# Nanobody substitutions against a SnoaL-like domain-containing protein

Target, a SnoaL-like domain-containing protein: MNDQPGKEQYSEGRDQEIRAALDQHWAASDANDFETEHRIYHEDAVLEYPQSRERTRGRSNIQNQRTSQPSKKRFAVRRIIGGGDLWITEFILTYDGKPSYTVSIMEFRDDKVARETQYFADPFAAPASRAQWAERMEP

Starting nanobody: EVQLVESGGGLVQAGESLRLSCAASGSTGSFLYMGWYRQPPGKQREGVAAIRSDGSTYYAESVKGRFAISKANAKNTVYLQMNSLRPEDTAVYYCKVYTPSGSYWGQGTQVTVSS

Here is the predicted structure of the unmutated complex.
């Protein structure tokens, strides 16, 4: 068993490569370029949706799941943060004009995504009870 | 489908400057990212500098303050200005580009810095 943690995989140059792959992934997702979208995944990658308790194993299965969806989705990335083997993307997924506020948590192995976890949230109205404390965000 | 042509390499003395260019053809879209990499003799290829579509930049620690990356969007060209060159900067320099649909490498250009 190897006990050599965190060596060359955390270099600033490796982070730039992973960030480039993420930018490509989200652009491909928005364009419905499924082949390019799935290049980032390790062959044995796992996609998890905790809210529905779904797990999809394998890059091929993840791609097939996404290509089988009936409507075009639009992706608007808000923020990508992270470094090393852990990266988080905040994005808005719009399906037939209805936004979902989504978080993608990606764990890398060998410069490919080994596990991705996604959470989806519907928008909700700001309650009046918070109005005196909160201000409106830009969209 | 995208072809990359690097140019501007050569032999120079320590302390001198070179400007590398990477010209892209065959693409009608904007580039997401363009990076410069180098492979020193007998060593693995390493990242040198990068520029993203929003203009943000990255530099390896060993070149910060000496190298500057820039782009000319109208020409689909990215530049690496290399100042205060040192013998350890000797390498084959490669351009890498990410587009929305793929990634591409150039063929490389030799930079040799003599003492």
């Amino acid at each position: 068993m190897n006990d050599q943690p965190g060596k060359e995989q955390y270099s600033e140059g490796r982070d730039q490569e992973i960030r480039a792959a993420l930018d490509q992934h989200w652009a491909a997702s928005d364009a419905n370029d499924f082949e390019t979208e799935h290049r980032i995944y390790h062959e044995d990658a796992v996609l998890e949706y905790p809210q529905s308790r779904e797990r999809t194993r394998g890059r091929s299965n993840i791609q097939n799941q996404r290509t089988s969806q009936p409507s075009k989705k639009r992706f608007a990335v808000r923020r990508i943060i992270g470094g090393g083997d852990l990266w988080i993307t905040e994005f808005i997924l719009t399906y037939d004009g209805k936004p979902s506020y989504t978080v993608s948590i990606m764990e890398f192995r060998d410069d490919k995504v080994a596990r991705e976890t996604q959470y989806f949230a519907d928008p909700f109205a700001a309650p009046a009870s918070r109005a005196q404390w909160a201000e409106r965000m830009e969209p | 489908e995208v072809q990359l042509v690097e140019s501007g390499g050569g032999l120079v003395q320590a302390g001198e400057s070179l400007r590398l260019s990477c010209a892209a053809s065959g693409s009608t879209g904007s580039f997401l990212y363009m990076g410069w990499y180098r492979q020193p003799p007998g060593k693995q290829r390493e990242g040198v500098a990068a520029i993203r579509s929003d203009g943000s930049t990255y530099y390896a620690e060993s070149v910060k303050g000496r190298f500057a990356i820039s782009k000319a969007n109208a020409k689909n060209t990215v530049y690496l200005q290399m100042n205060s060159l040192r013998p350890e900067d000797t390498a084959v320099y490669y351009c890498k580009v990410y587009t929305p649909s793929g990634s591409y490498w150039g063929q490389g250009t030799q930079v040799t810095v003599s003492s």

The site is a helical target surface running from Glu12 to Ala27, with Thr36, Arg39 and loop residue Asp33 nearby. Nanobody numbering is sequential, not an antibody scheme. All structures and binding outcomes are computed, and none has experimental support.

Each variant is compared with the template, the best design so far. Substituted residues belong to the binder, and the residues they contact to the target.

## 1. Positions 58 and 100

Tyrosine 58 changes to leucine and proline 100 to aspartate. Tyr58, in CDR2, lies against Glu12, Gly13 and Gln16 and hydrogen-bonds to the Gly13 backbone; Pro100, in CDR3, grazes Asp33 and its surroundings. From what the model says, the pair likely diminishes binding. No reliable pose emerges, and Asp100 may be repelled by Asp33.

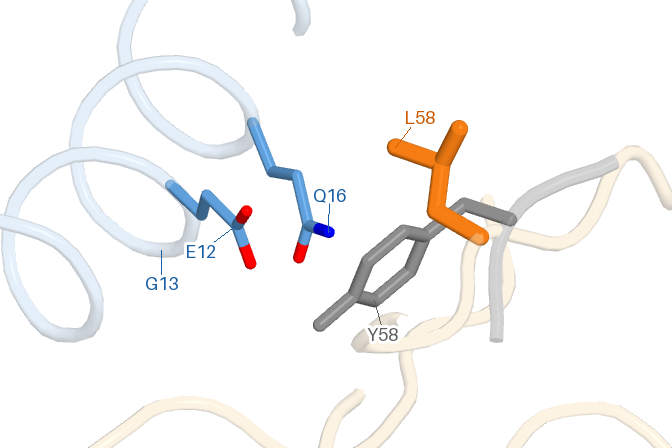
Tyrosine 58 to leucine near Glu12, Gly13 and Gln16, with the old side chain gray, the new orange and target residues blue. Only one of the repeated predictions is pictured each time, with dashes for its possible hydrogen bonds; the text follows the consensus of the predictions, so the two can differ.

## 2. Positions 28 and 101

Threonine 28 changes to isoleucine and serine 101 to glycine. Thr28 has no stable contact, while the Ser101 backbone hydrogen-bonds to Thr36 and Arg39. What these substitutions produce is weaker predicted binding. The pose is uncertain, possibly because glycine loosens CDR3.

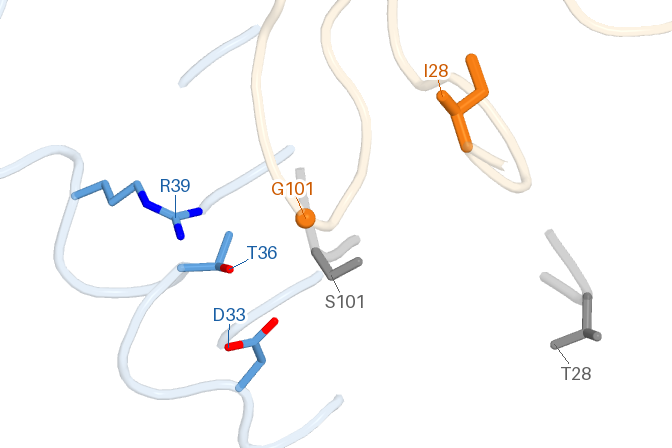
Serine 101 to glycine and threonine 28 to isoleucine, with target Asp33, Thr36 and Arg39.

## 3. Positions 58 and 102

Tyrosine 58 changes to phenylalanine and glycine 102 to alanine. Tyr58 covers Glu12, Gly13 and Gln16, and the Gly102 backbone bonds to Gln24. Predicted binding goes down. No dependable pose forms; phenylalanine keeps the bulk without the hydrogen-bonding hydroxyl, though alanine may also contribute.

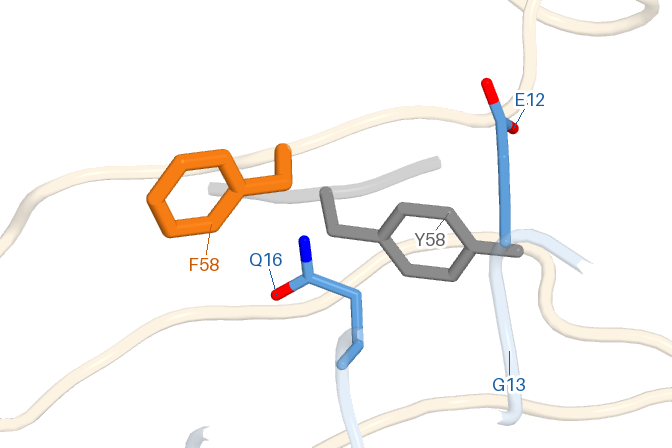
Tyrosine 58 to phenylalanine beside Glu12, Gly13 and Gln16.

## 4. Positions 58 and 103

Tyrosine 58, with the same contacts, changes to histidine, and serine 103, which brushes Gln24, to glutamine. The model suggests that this likely reduces binding, so the starting design remains the template. The variant cannot be placed reliably; the shorter histidine may miss the Gly13 backbone.

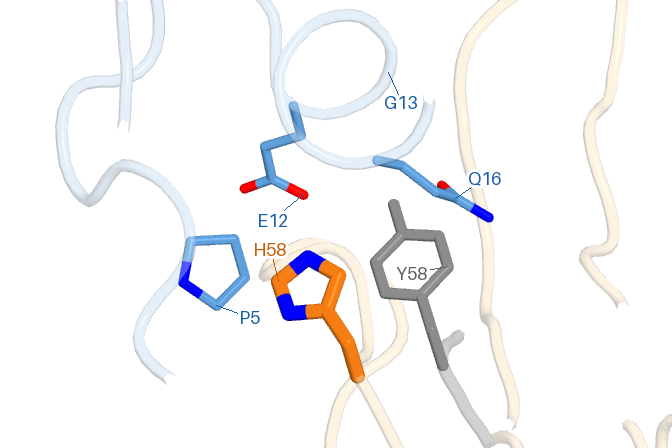
Tyrosine 58 to histidine near Pro5, Glu12, Gly13 and Gln16.

## 5. Positions 33 and 58

Tyrosine 33 changes to asparagine and tyrosine 58 to serine. Tyr33, in CDR1, rests on Gln16 and Ala20, and Tyr58 on Glu12, Gly13 and Gln16. The pair produces much tighter predicted binding and becomes the template.

Asn33 packs against Ala20 and hydrogen-bonds to Asp23, while Ser58 has no stable contact. The pose shifts: target Gln16 gains backbone hydrogen bonds from binder Trp36 and Val48 and packing from Tyr37, although binder Ser101 loses its bond to Thr36. Removing two large rings plausibly lets the helix settle against the framework, but neither substitution is tested alone.

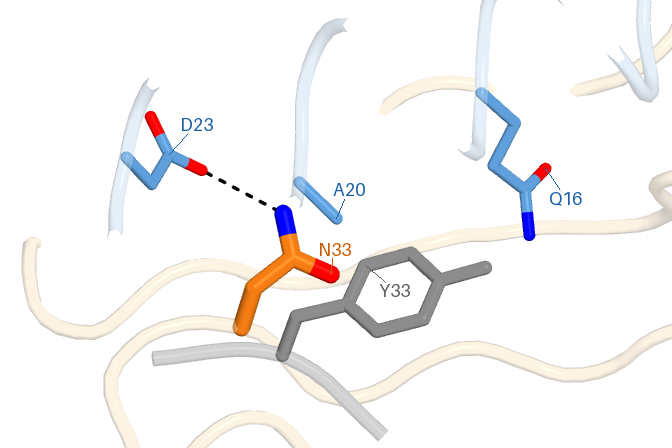
Tyrosine 33 to asparagine beside Gln16, Ala20 and Asp23.

## 6. Positions 32 and 50

Leucine 32 changes to asparagine and alanine 50 to tyrosine. Leu32 packs against Gln24 and Ala27, and Ala50 against Gln16. Modelled binding drops sharply, with no credible pose. Tyrosine may crowd Gln16, while asparagine gives up nonpolar packing.

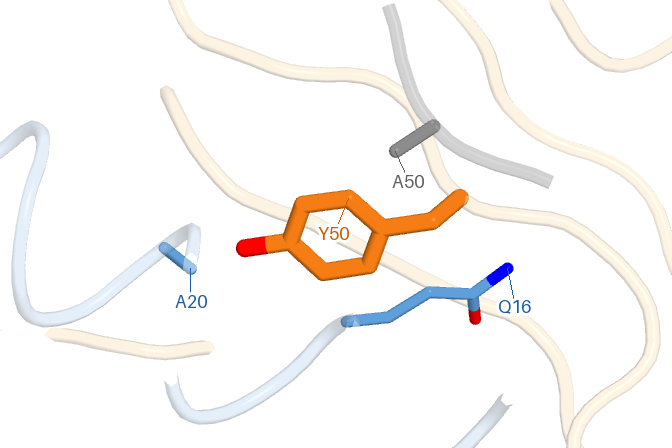
Alanine 50 to tyrosine near Gln16 and Ala20.

## 7. Positions 33 and 52

Asparagine 33 changes to isoleucine and arginine 52 to aspartate. Asn33 touches Ala20 and bonds to Asp23; Arg52 lies against Asp23 and the like-charged Arg19. According to the model, binding likely diminishes greatly. No trustworthy pose remains. Isoleucine cannot supply the side-chain hydrogen bond, and aspartate, though complementary to Arg19, may repel Asp23.

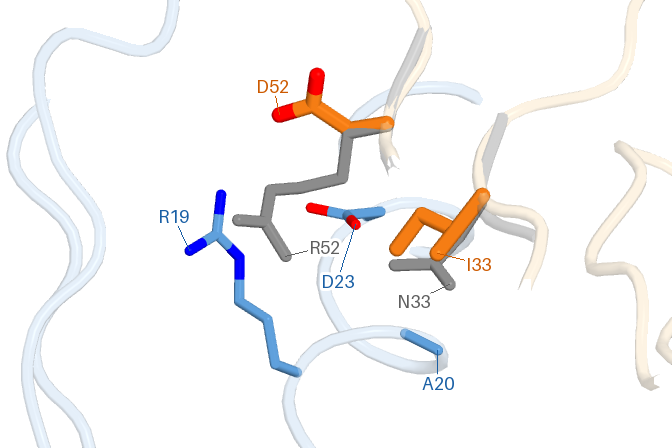
Arginine 52 to aspartate and asparagine 33 to isoleucine, overlaid on the template pose near Arg19, Ala20 and Asp23.

## 8. Positions 52 and 102

Arginine 52 changes to tyrosine and glycine 102 to asparagine. Arg52 contacts Arg19 and Asp23, and the Gly102 backbone bonds to Gln24. The result is tighter predicted binding, and both substitutions enter the template.

Tyr52 packs against Arg19 and Ala20, and Asn102 keeps the backbone bond. Binder Ser53 gains hydrogen bonds to Asp23, and binder Asn33 one to the Ala20 backbone, while binder Tyr37 loses packing on Glu17. A neutral ring probably relieves repulsion from Arg19 while still covering it.

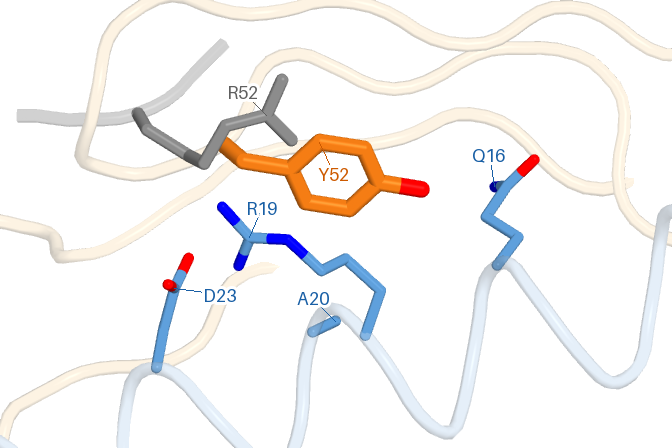
Arginine 52 to tyrosine among Gln16, Arg19, Ala20 and Asp23.

## 9. Positions 52 and 58

Tyrosine 52 changes to leucine and serine 58 to alanine. Tyr52 covers Arg19 and Ala20, whereas Ser58 only skims Gln16. Predicted binding falls steeply, and the pose is unresolved. Leucine may be a poor replacement for a flat ring against arginine, although losing the serine hydroxyl could also matter.

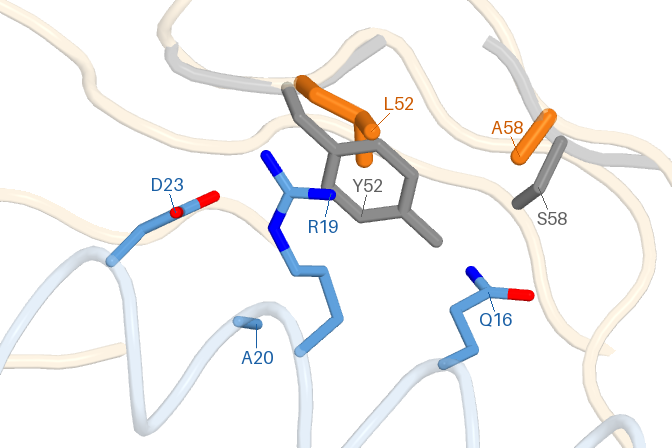
Tyrosine 52 to leucine and serine 58 to alanine, with Gln16, Arg19, Ala20 and Asp23.

## 10. Positions 35 and 52

Glycine 35, in light contact with Gln16, changes to asparagine, and tyrosine 52, on Arg19 and Ala20, to glutamate. The model indicates that binding likely weakens greatly. No convincing pose appears. Position 35 may lack room for asparagine, and glutamate trades the ring for a negative charge near Asp23.

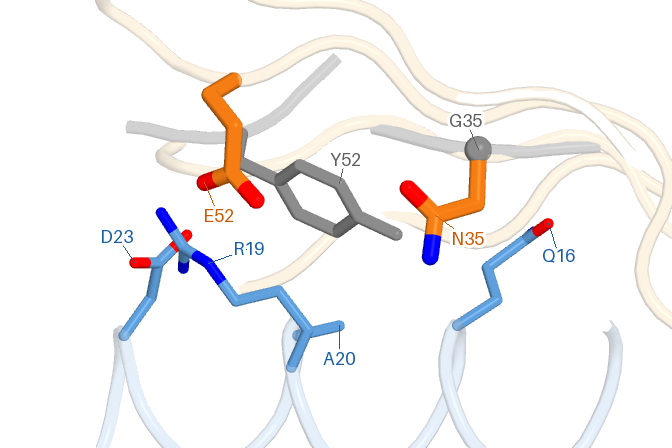
Tyrosine 52 to glutamate and glycine 35 to asparagine, overlaid on the template pose near Gln16, Arg19, Ala20 and Asp23.

## 11. Positions 35 and 98

Glycine 35 changes to tyrosine and tyrosine 98 to serine. Gly35 grazes Gln16; Tyr98, in CDR3, hydrogen-bonds to Glu17 and lies along Glu17, Ala20, Ala21 and Gln24. This produces far weaker predicted binding, without a reliable pose. The pair probably adds bulk where space is tight and removes it where it is useful.

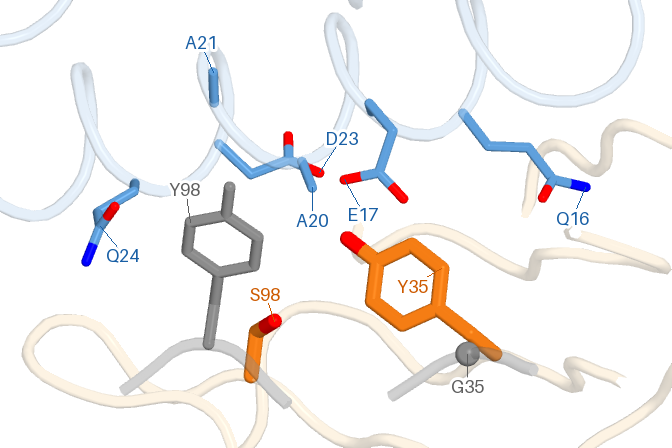
Tyrosine 98 to serine and glycine 35 to tyrosine, with Gln16, Glu17, Ala20, Ala21 and Gln24.

## 12. Positions 52 and 101

Tyrosine 52 changes back to arginine and serine 101 to arginine. Tyr52 rests on Arg19 and Ala20, and the Ser101 backbone bonds to Arg39. Binding is expected to go down.

Arg101 keeps that bond and adds a salt bridge to Asp33. However, Arg52 again sits near Arg19, and the hydrogen bonds gained in variant 8 disappear. These losses appear to outweigh the salt bridge, supporting a role for Tyr52 in the earlier gain.

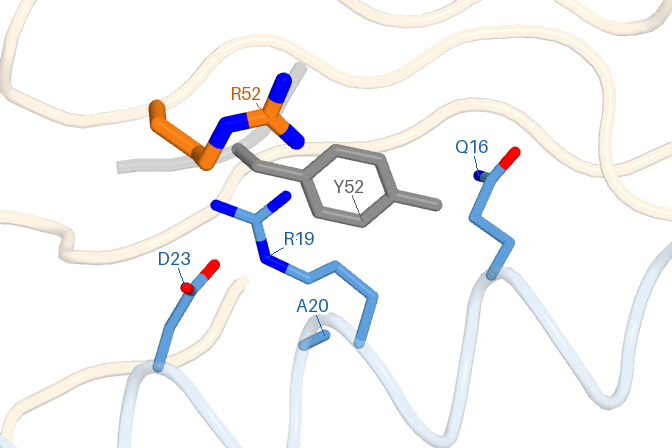
Tyrosine 52 to arginine near Gln16, Arg19, Ala20 and Asp23.

## 13. Positions 32 and 104

Leucine 32 changes to arginine and tyrosine 104 to serine. Leu32 packs against Asp23, Gln24 and Ala27; Tyr104 has no persistent contact. From the model, the pair likely diminishes binding severely. The pose is uncertain. Arginine may fit the leucine's niche poorly, and contacts do not explain any effect of position 104.

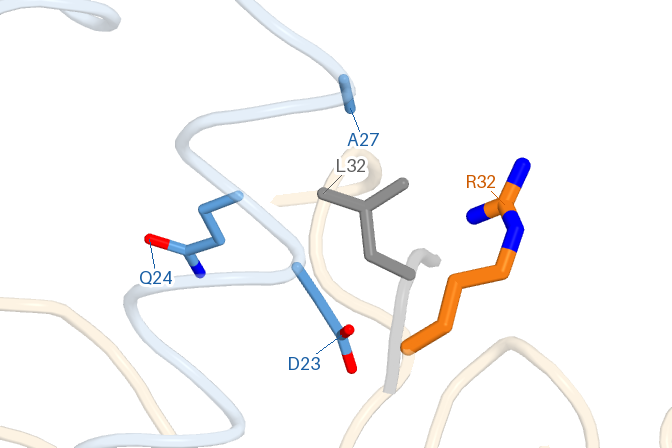
Leucine 32 to arginine beside Asp23, Gln24 and Ala27.

## 14. Positions 58 and 98

Serine 58 changes to histidine and tyrosine 98 to serine. Ser58 brushes Gln16, while Tyr98 bonds to Glu17 and spans the helix to Gln24. The outcome is weaker predicted binding.

His58 only grazes Glu12 and Gln16. Ser98 retains just the Gln24 contact, and renewed packing of binder Tyr37 on Glu17 apparently cannot compensate. A pose survives with Ser98 here, suggesting that Tyr35 contributes to the larger loss in variant 11.

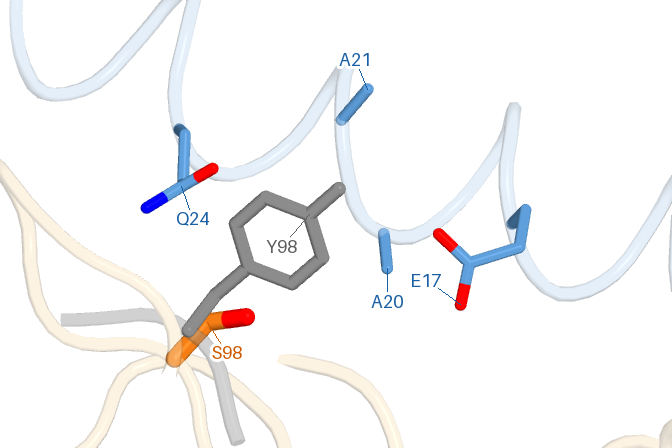
Tyrosine 98 to serine near Glu17, Ala20, Ala21 and Gln24.

## 15. Positions 52 and 101

Tyrosine 52, on Arg19 and Ala20, changes to lysine, and serine 101, backbone-bonded to Arg39, to tryptophan. Computed binding declines sharply, leaving no dependable pose. Lysine probably restores repulsion from Arg19, and the rigid tryptophan may fit less readily than arginine does at 101.

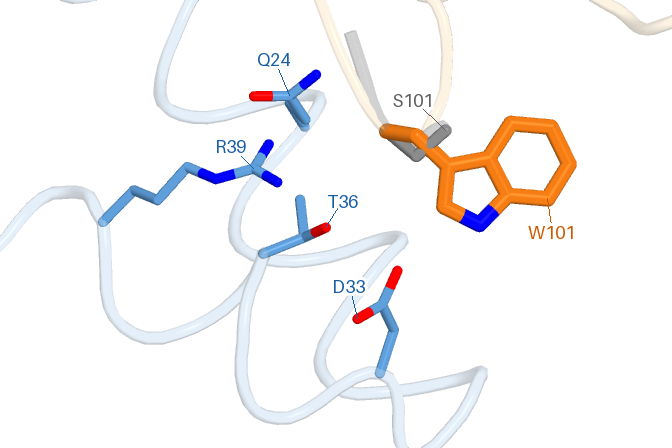
Serine 101 to tryptophan, overlaid on the template pose near Gln24, Asp33, Thr36 and Arg39.

## 16. Positions 33 and 103

Asparagine 33 changes to phenylalanine and serine 103 to histidine. Asn33 hydrogen-bonds to Asp23 and the Ala20 backbone, while Ser103 skims Gln24. The model suggests that binding likely suffers greatly. No credible pose emerges; phenylalanine lacks the bonding amide and probably crowds the helix.

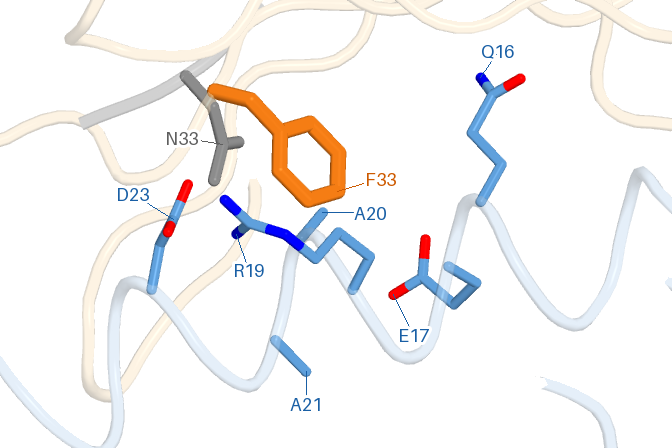
Asparagine 33 to phenylalanine, overlaid on the template pose near Gln16, Arg19, Ala20 and Asp23.

## Final design and target preferences

Variant 8 is the best overall, carrying Asn33, Tyr52, Ser58 and Asn102. Its interface is confidently modelled, and its predicted binding far exceeds that of the starting design.

Final sequence: EVQLVESGGGLVQAGESLRLSCAASGSTGSFLNMGWYRQPPGKQREGVAAIYSDGSTSYAESVKGRFAISKANAKNTVYLQMNSLRPEDTAVYYCKVYTPSNSYWGQGTQVTVSS

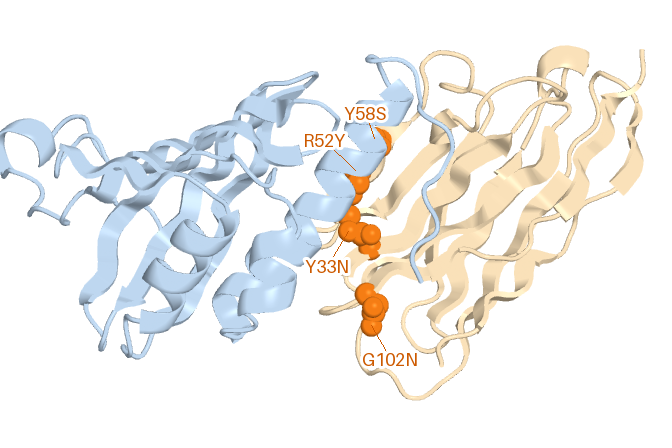
The final complex, with the target pale blue, the binder pale orange and side chains differing from the start as orange spheres.

The predictions favor a binder that lies close along the target helix. Target Gln16 bonds to the framework backbone at 36, 48 and 49, an arrangement that appears to suit small residues at binder positions 35, 50 and 58. Position 33 favors a compact amide that bonds to Asp23 and Ala20, with Leu32 packing alongside. Position 52 favors a neutral aromatic ring against Arg19, while binder Ser53 bonds to Asp23 and Asp54 pairs with Arg19.

Binder Tyr98 supplies broad packing and, with Tyr37 and Lys96, engages target Glu17. The CDR3 backbone at 99, 101 and 102 holds target Gln24 and Arg39.

Because substitutions come in pairs, individual effects remain inferences. With that limit, the predictions disfavor charge of either sign at 52, bulk at 35 or 50, hydrophobic replacements at 33, polar replacements at 32 and loss of the ring at 98.